Substitutions in an antibody Fv against glyoxylate reductase

The target is glyoxylate reductase from Halobacteria, an enzyme that reduces glyoxylate to glycolate; the chain shown may be a single domain of it. The binder is an antibody Fv, made of a heavy-chain and a light-chain variable domain. Every structure here is a model, and whether a change helps or hurts binding is likewise computed, with no measurement behind it. Residues are numbered sequentially along each chain shown.

Target sequence: MRVLVTDPIADAGIERLRAAGHEVVTAYDAAGTALLDAVADADGLIVRSGTDVTEELFAAAPDLQIVGRAGIGVDNIDIDAATDHGVIVANAPEGTSAQLPNTPLE

Starting design: VH: EVQLLQSGAELVRPGALVKLSCKASGFSITKLIIHWVKQRPEQGLEWFGWIFPAIGETIYDPKFQGKASITADTSSNTAYLQLSSLTSEDTAVYYCAGSKKLYSPLHYWGQGTSVTVSS VL: DVLMTQTPLSLPVSLGDQASISCRSSQSLLLSKDNHILEWYLQKPGQSPKLLIYKASNRASGVPDRFSGSGSGTDFTLKISRVEAEDLGVYYCFQGLYYPNTFGGGTKLEIK

This is the structural model for those sequences.
Amino acid sequence: MRVLVTDPIADAGIERLRAAGHEVVTAYDAAGTALLDAVADADGLIVRSGTDVTEELFAAAPDLQIVGRAGIGVDNIDIDAATDHGVIVANAPEGTSAQLPNTPLE
Amino acid sequence: EVQLLQSGAELVRPGALVKLSCKASGFSITKLIIHWVKQRPEQGLEWFGWIFPAIGETIYDPKFQGKASITADTSSNTAYLQLSSLTSEDTAVYYCAGSKKLYSPLHYWGQGTSVTVSS
Amino acid sequence: DVLMTQTPLSLPVSLGDQASISCRSSQSLLLSKDNHILEWYLQKPGQSPKLLIYKASNRASGVPDRFSGSGSGTDFTLKISRVEAEDLGVYYCFQGLYYPNTFGGGTKLEIK
């Protein structure tokens, strides 16, 4: 799975994704058109609070299956738009558990 | 040329166990949701579950829970269907089919695997 | 379980006829807005099913424009404007919104 990470997360999280066999791409400064371009071929997206996940983003990412939100809350993710586009949204607490998922979701 | 290639026909006895395979070629199965569909002789299609290999989640039709076990091995790019405690009711062609994401259609279909349960 | 009722069960036609197949679901298949998770598949003799229509009305890639899907809520229709020999087989509607996902019982399109 090709996973785009747009907000910084712990290195251990990125290493777990790669160990699970995912291709991890980071784009911490991506915004606007650059974000839409970066997400266009992503299968998974990892965000924290710094990236708004909007209807426009979902429309630009036809292959996107999963959005993972590192940290508490999903206020920056349009859940209705995610449902309309068949995208799973998952949320996990940050940085405190040896049980962090090997993938960006649940 | 993306393909789902299924294992060969099975002739088995009642009470036996069989494991069918569905190998993706041309792309990773972590880009798919793999569905399993049963078709008894001269009957219609019956969906009975899927696996989402990227996250390892499965959904079953309750009627097939305990009968069917759906798994995937991402390292071999293969999904599996195991059928246990076989009876004549399990005689059917079993298809695997791939969708790209939730609520997406079954765009890719394997050729089907015939399972015949005979005494 | 969402019951998918297809009519007719058998549809004899002459080549060049218009054909119409009905699918009715026991629950609305609307996900959101106008997005209905209702599909049509054709299974030709000895072959795997093939996607024809998704989201009630969208033709899959490579499907001829003589095929059209319509309907909303619980009532859906597949039409073939001019039946050709390659169109013969069994047509299934399918709902992918509720678990278990369910197929209709099938409609066999055959020559009179």

In the starting model, heavy-chain K31 in CDR-H1 forms a salt bridge with the target's D43 and a backbone hydrogen bond to Q65. In CDR-H2, F52 rests against Q65 and I88, and A54 against M1. In CDR-H3, K100 makes a backbone hydrogen bond to Q65, the K101 side chain hydrogen-bonds to the backbone of P62, L64 and H85, and L102 lies against G86 and I88. On the light-chain side, CDR-L1 meets D84 through L31 and S32. This design is the first parent, the design each candidate is compared with.

The first candidate carries light-chain L97F. L97 sits in CDR-L3 and has no lasting contact with the target. What does a larger, aromatic side chain do here?

Prediction: the modelled interaction gets weaker, and the parent is kept. The model does not settle on a trustworthy placement for F97, so the contacts offer no explanation.

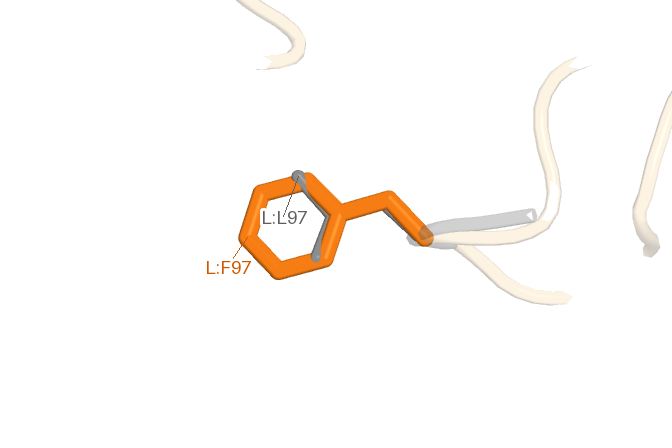
Light-chain L97F laid onto the parent's pose, with the old side chain gray and the new one orange; no target residue is close enough to be drawn. In every panel, a dashed line is a polar contact in that particular model; the text goes by what most predictions agree on, which may be fewer bonds.

The next candidate carries heavy-chain E57L. E57 is a charged residue in CDR-H2 with no lasting target contact. How does the interface respond when leucine replaces it?

Prediction: the modelled interaction gets stronger, and this candidate becomes the parent. L57 lightly touches the target's I88 and L100. Nearby, I55 now sits against I66, while L102 gains a backbone hydrogen bond with G86 and K101 loses its packing there. A likely reason is that an uncharged, greasy side chain suits these hydrophobic neighbors better than glutamate.

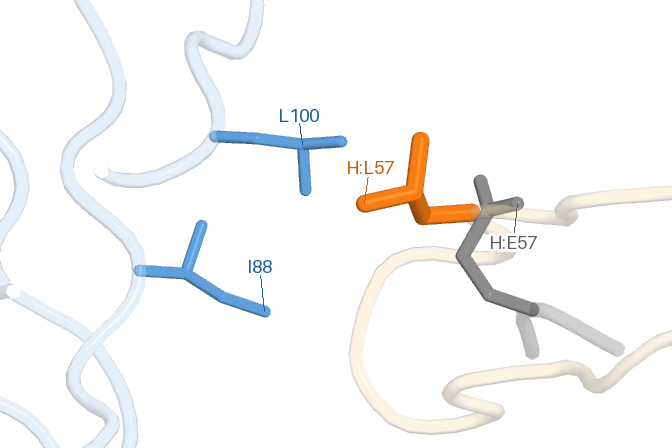
Heavy-chain E57L, with the target's I88 and L100.

Heavy-chain Y103, in CDR-H3, lightly touches the target's T83, G86 and T103. What follows from the substitution Y103K?

Prediction: the modelled interaction gets much weaker, so the parent stands. K103 has no reliable placement, and its contacts cannot be read. The result is consistent with a position that favors an aromatic ring over a flexible charged chain.

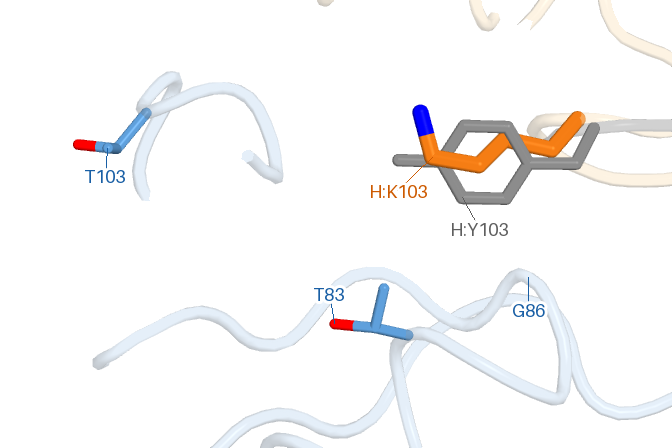
Heavy-chain Y103K, with the target's T83, G86 and T103.

Two substitutions come together in the next candidate: heavy-chain L102E + light-chain Y99N. L102, in CDR-H3, packs against the target's G86, I88 and P101 and shares a backbone hydrogen bond with G86. Y99, in CDR-L3, packs against L105. Can the interface absorb both changes?

Prediction: the modelled interaction gets much weaker, and the parent is unchanged. Neither new residue is placed with confidence. Glutamate would put a charge against a largely hydrophobic patch, which may contribute, but the two substitutions are not tested apart and the loss cannot be assigned to either.

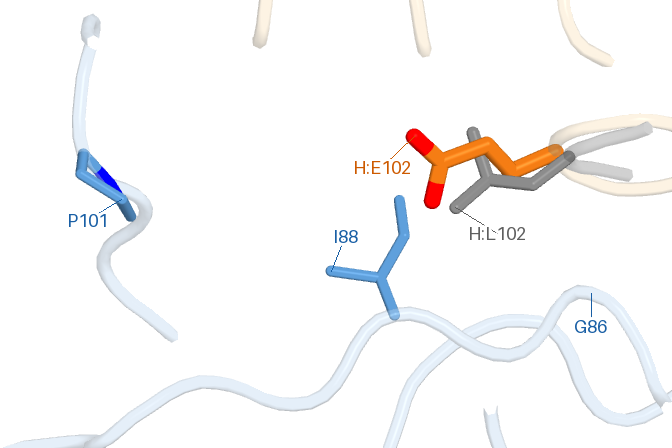
Heavy-chain L102E, with the target's G86, I88 and P101.

Heavy-chain K100, in CDR-H3, makes a backbone hydrogen bond to the target's Q65. Does it matter which positively charged residue sits here, if the substitution is K100R?

Prediction: it does, and the modelled interaction gets stronger; K100R joins the parent. R100 keeps the backbone hydrogen bond to Q65 and adds salt bridges with D43 and D63. The probable gain comes from a longer, positively charged side chain meeting two acidic residues.

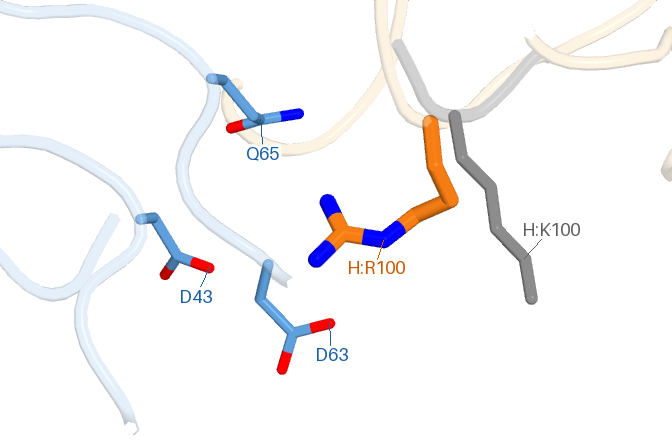
Heavy-chain K100R, with the target's D43, D63 and Q65.

Light-chain L97F can now be asked of the changed parent. L97 still has no lasting target contact. Is the answer the same as before?

Prediction: yes, the modelled interaction gets weaker and the parent remains. F97 finds no lasting contact of its own, while heavy-chain K31 loses its packing on the target's M1 and R100 loses its salt bridge with D43. Those losses may account for the result, though how a light-chain change leads to them is not clear.

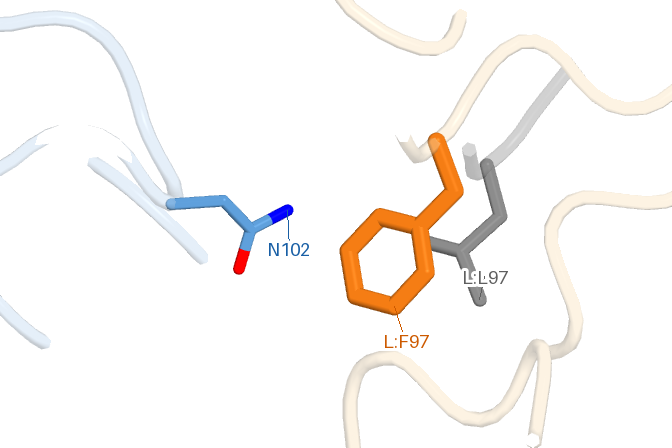
Light-chain L97F in the newer parent, with the target's N102.

Heavy-chain I59 lies in CDR-H2 and only grazes the target's L105. What happens with I59D, which swaps a hydrophobic side chain for a negatively charged one?

Prediction: a weaker modelled interaction, so the parent is retained. D59 has no lasting contact, and both the K31 packing on M1 and the R100 salt bridge with D43 disappear. Aspartate probably suits the neighborhood of L105 less well than isoleucine does.

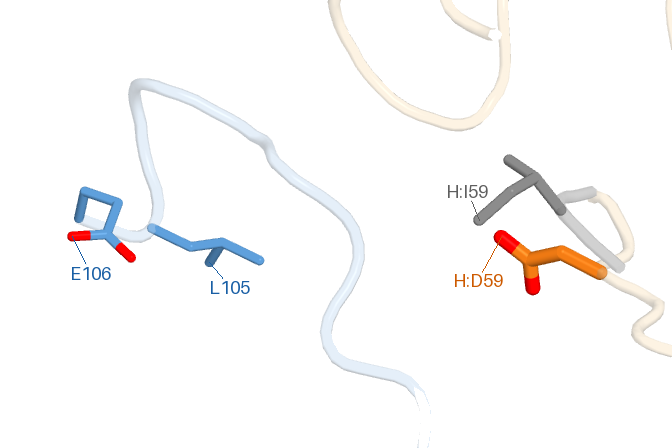
Heavy-chain I59D, with the target's L105 and E106.

The same loop is changed at two places in the next candidate, L57V + I59K, both in heavy-chain CDR-H2. In the parent, L57 grazes the target's I88 and I59 grazes L105. What do a smaller hydrophobic residue and a positive charge do together?

Prediction: the modelled interaction gets weaker, and the parent holds. Neither V57 nor K59 keeps a lasting contact, and K31 loses its packing on M1. Light-chain K33 gains a salt bridge with D84, but this does not offset the rest. The lost hydrophobic contacts are a plausible cause, with the share of each substitution unknown.

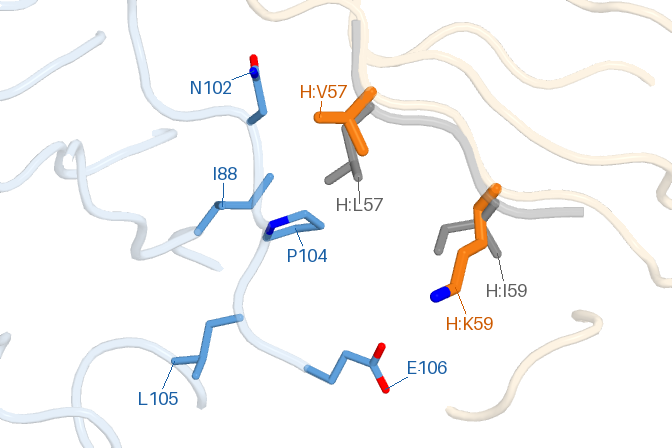
Heavy-chain L57V + I59K, with target residues including I88, N102 and L105.

Heavy-chain I55, in CDR-H2, packs against the target's I66 and L100. Does the substitution I55M, one hydrophobic side chain for another, preserve the fit?

Prediction: not fully; the modelled interaction gets weaker and the parent stays in place. M55 still packs against I66 but no longer against L100, and K31 again loses M1. Hydrophobic character alone seems not to be enough here, perhaps because the more flexible methionine fills the space differently.

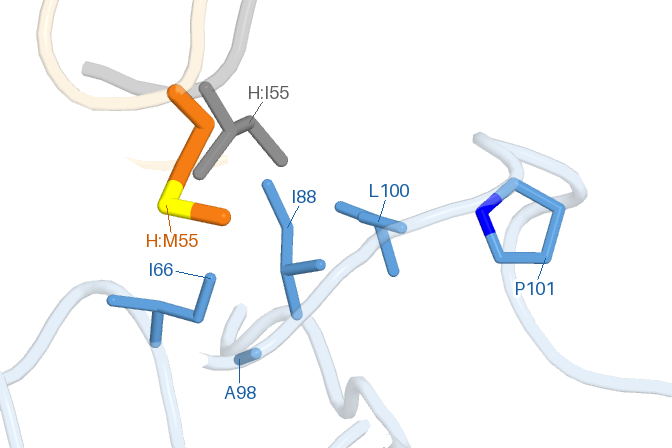
Heavy-chain I55M, with target residues including I66, I88 and L100.

Light-chain L31, in CDR-L1, lightly touches the target's T83 and D84. How does the polar substitution L31N fare beside these polar neighbors?

Prediction: the modelled interaction gets much weaker, leaving the parent as it was. N31 has no dependable placement, so the contacts do not show why.

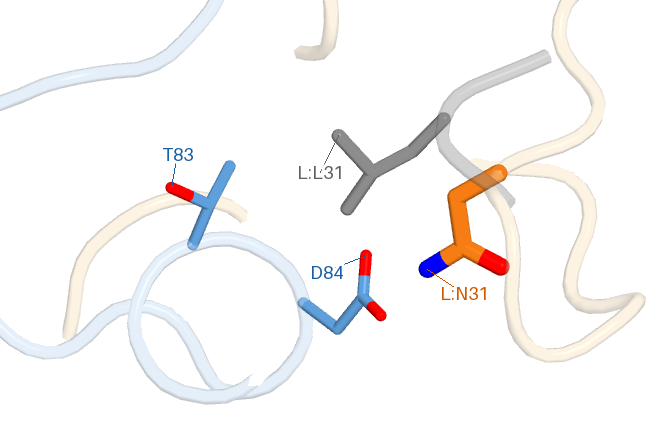
Light-chain L31N, with the target's T83 and D84.

Heavy-chain I33, in CDR-H1, makes no lasting contact with the target. What changes with I33F?

Prediction: the modelled interaction gets stronger, and I33F is carried forward in the new parent. F33 packs against the target's I88. The larger aromatic side chain probably gains hydrophobic contact that isoleucine does not make.

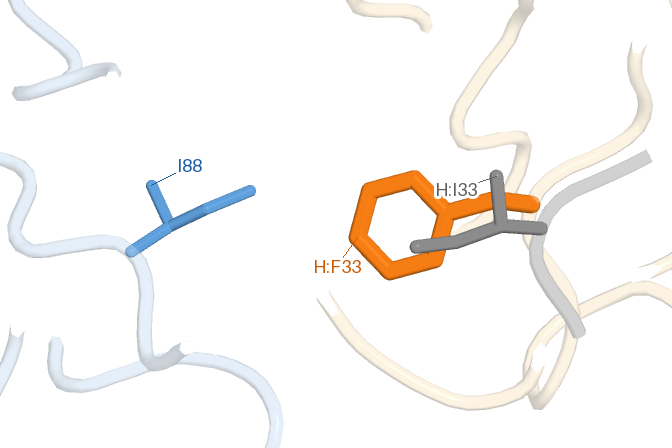
Heavy-chain I33F, with the target's I88.

The next candidate pairs heavy-chain Y103W with light-chain L97F. Y103, in CDR-H3, lightly touches the target's T83 and G86, and L97, in CDR-L3, has no lasting contact. What does the pair do?

Prediction: the modelled interaction gets stronger, and both substitutions enter the parent. The W103 side chain hydrogen-bonds to the backbone of T83 and packs against G86 and P101, while F97 makes a backbone hydrogen bond to N102. Heavy-chain T30 also gains packing on H22, and light-chain S32 loses its hydrogen bond to D84. The larger aromatic at 103 may supply much of the new contact, but Y103W is never tested alone, so the gain belongs to the pair.

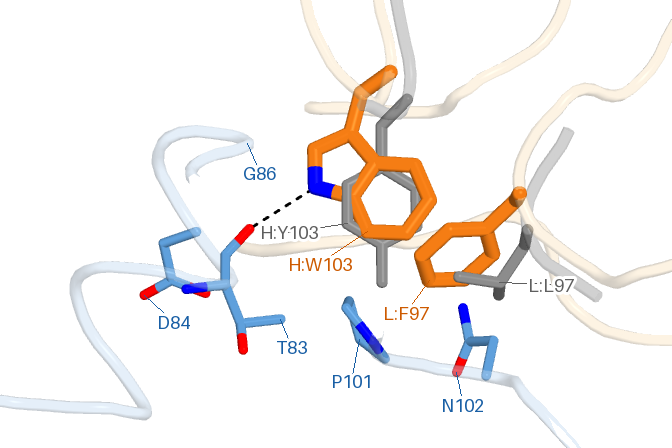
Heavy-chain Y103W + light-chain L97F, with target residues including T83, G86, P101 and N102.

Light-chain L31 now packs against the target's D84. Is L31I, a substitution of the same size and similar polarity, interchangeable with it?

Prediction: no, the modelled interaction gets much weaker and the parent is kept. I31 only grazes T83. S32 regains its hydrogen bond to D84, W103 packs on T83 and F97 packs on P104, yet K31 loses M1, R100 loses its salt bridge with D43, and W103 loses its hydrogen bond to T83. The different branching of isoleucine may matter, though the contacts do not prove it.

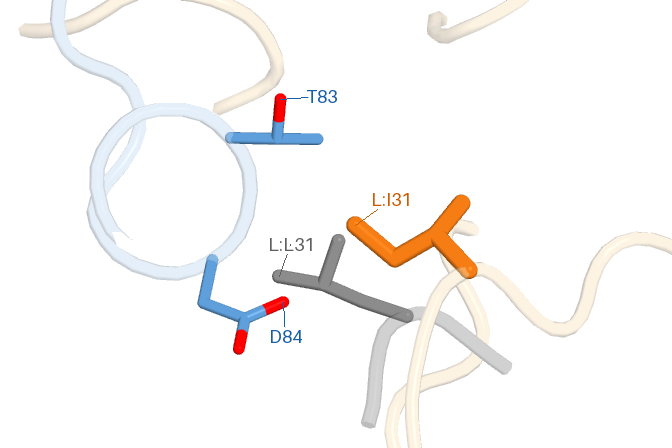
Light-chain L31I, with the target's T83 and D84.

At the same light-chain position, still packed against D84, L31R brings a positive charge toward an acidic residue. Does that charge pay off?

Prediction: the modelled interaction gets much weaker, and the parent does not change. R31 does form a salt bridge with D84, packs against it, and hydrogen-bonds to the backbone of T83 and D84. These contacts look favorable and do not explain the result.

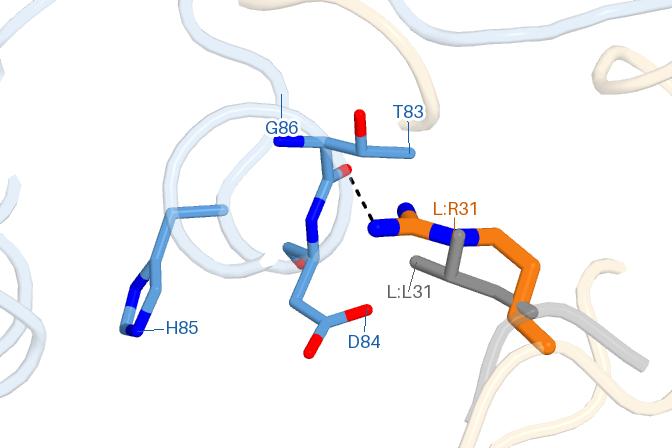
Light-chain L31R, with the target's T83, D84, H85 and G86.

The next candidate combines heavy-chain K31L + K101S. K31, in CDR-H1, packs on the target's M1 and D43, forms a salt bridge with D43, and makes a backbone hydrogen bond to Q65. The K101 side chain, in CDR-H3, hydrogen-bonds to the backbone of P62, L64 and H85. What is left when both lysines go?

Prediction: the modelled interaction gets much weaker, and the parent stands. Neither new residue is placed reliably. Leucine cannot form a salt bridge with D43, and serine is much shorter than lysine, so lost polar contacts are a likely cause; the share of each is unknown.

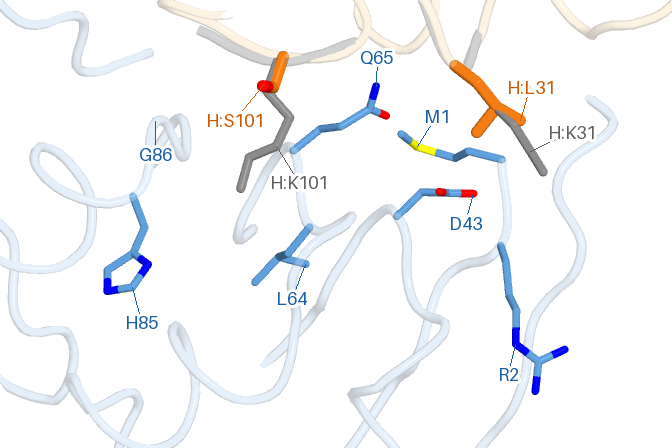
Heavy-chain K31L + K101S laid onto the parent's pose, with target residues including M1, D43, L64 and H85.

The best design overall is therefore the last parent, which carries heavy-chain I33F, E57L, K100R and Y103W and light-chain L97F. Its modelled interaction is much stronger than that of the starting design, and its interface is predicted with moderate confidence.

Final design: VH: EVQLLQSGAELVRPGALVKLSCKASGFSITKLFIHWVKQRPEQGLEWFGWIFPAIGLTIYDPKFQGKASITADTSSNTAYLQLSSLTSEDTAVYYCAGSRKLWSPLHYWGQGTSVTVSS VL: DVLMTQTPLSLPVSLGDQASISCRSSQSLLLSKDNHILEWYLQKPGQSPKLLIYKASNRASGVPDRFSGSGSGTDFTLKISRVEAEDLGVYYCFQGFYYPNTFGGGTKLEIK

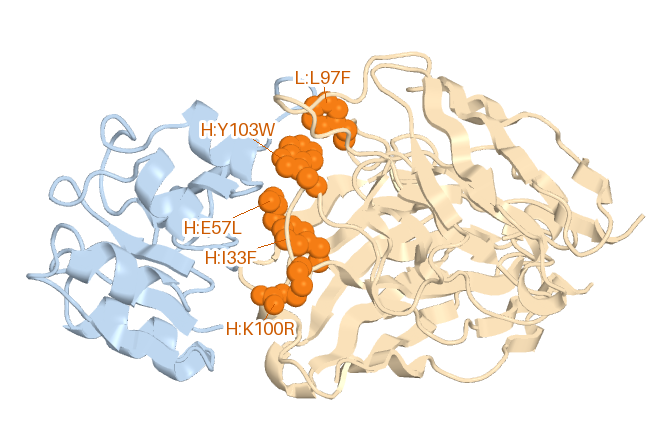
The whole final complex, target pale blue and binder pale orange, with the side chains that differ from the start as orange spheres.

What the predictions favor is a binder that meets this target mainly through its heavy chain, matching two kinds of surface. Around the target's acidic D43, positive charge suits heavy-chain positions 31 and 100, with arginine predicted better than lysine at 100. K101 reaches the backbone of P62, L64 and H85; losing it together with K31 is predicted to be costly, though neither loss is tested alone.

Around I66, I88 and L100, the predictions favor hydrophobic side chains: phenylalanine at 33, isoleucine at 55, leucine at 57 and isoleucine at 59. Charge is best avoided at 57 and 59, and methionine at 55 is no equal substitute. Leucine at 102 fits the patch formed by G86, I88 and P101, although its replacement by glutamate is tested only alongside a light-chain change. At 103 an aromatic residue is favored and lysine is not; tryptophan looks promising, but only as part of a pair.

The light chain asks for caution. Leucine at 31 is predicted better than asparagine, isoleucine or arginine, even though arginine gains a salt bridge, so an added contact does not guarantee a stronger prediction. Phenylalanine at 97 is unfavorable alone in two parents and appears in a gain only with heavy-chain Y103W, a reminder that a substitution's value can depend on what surrounds it.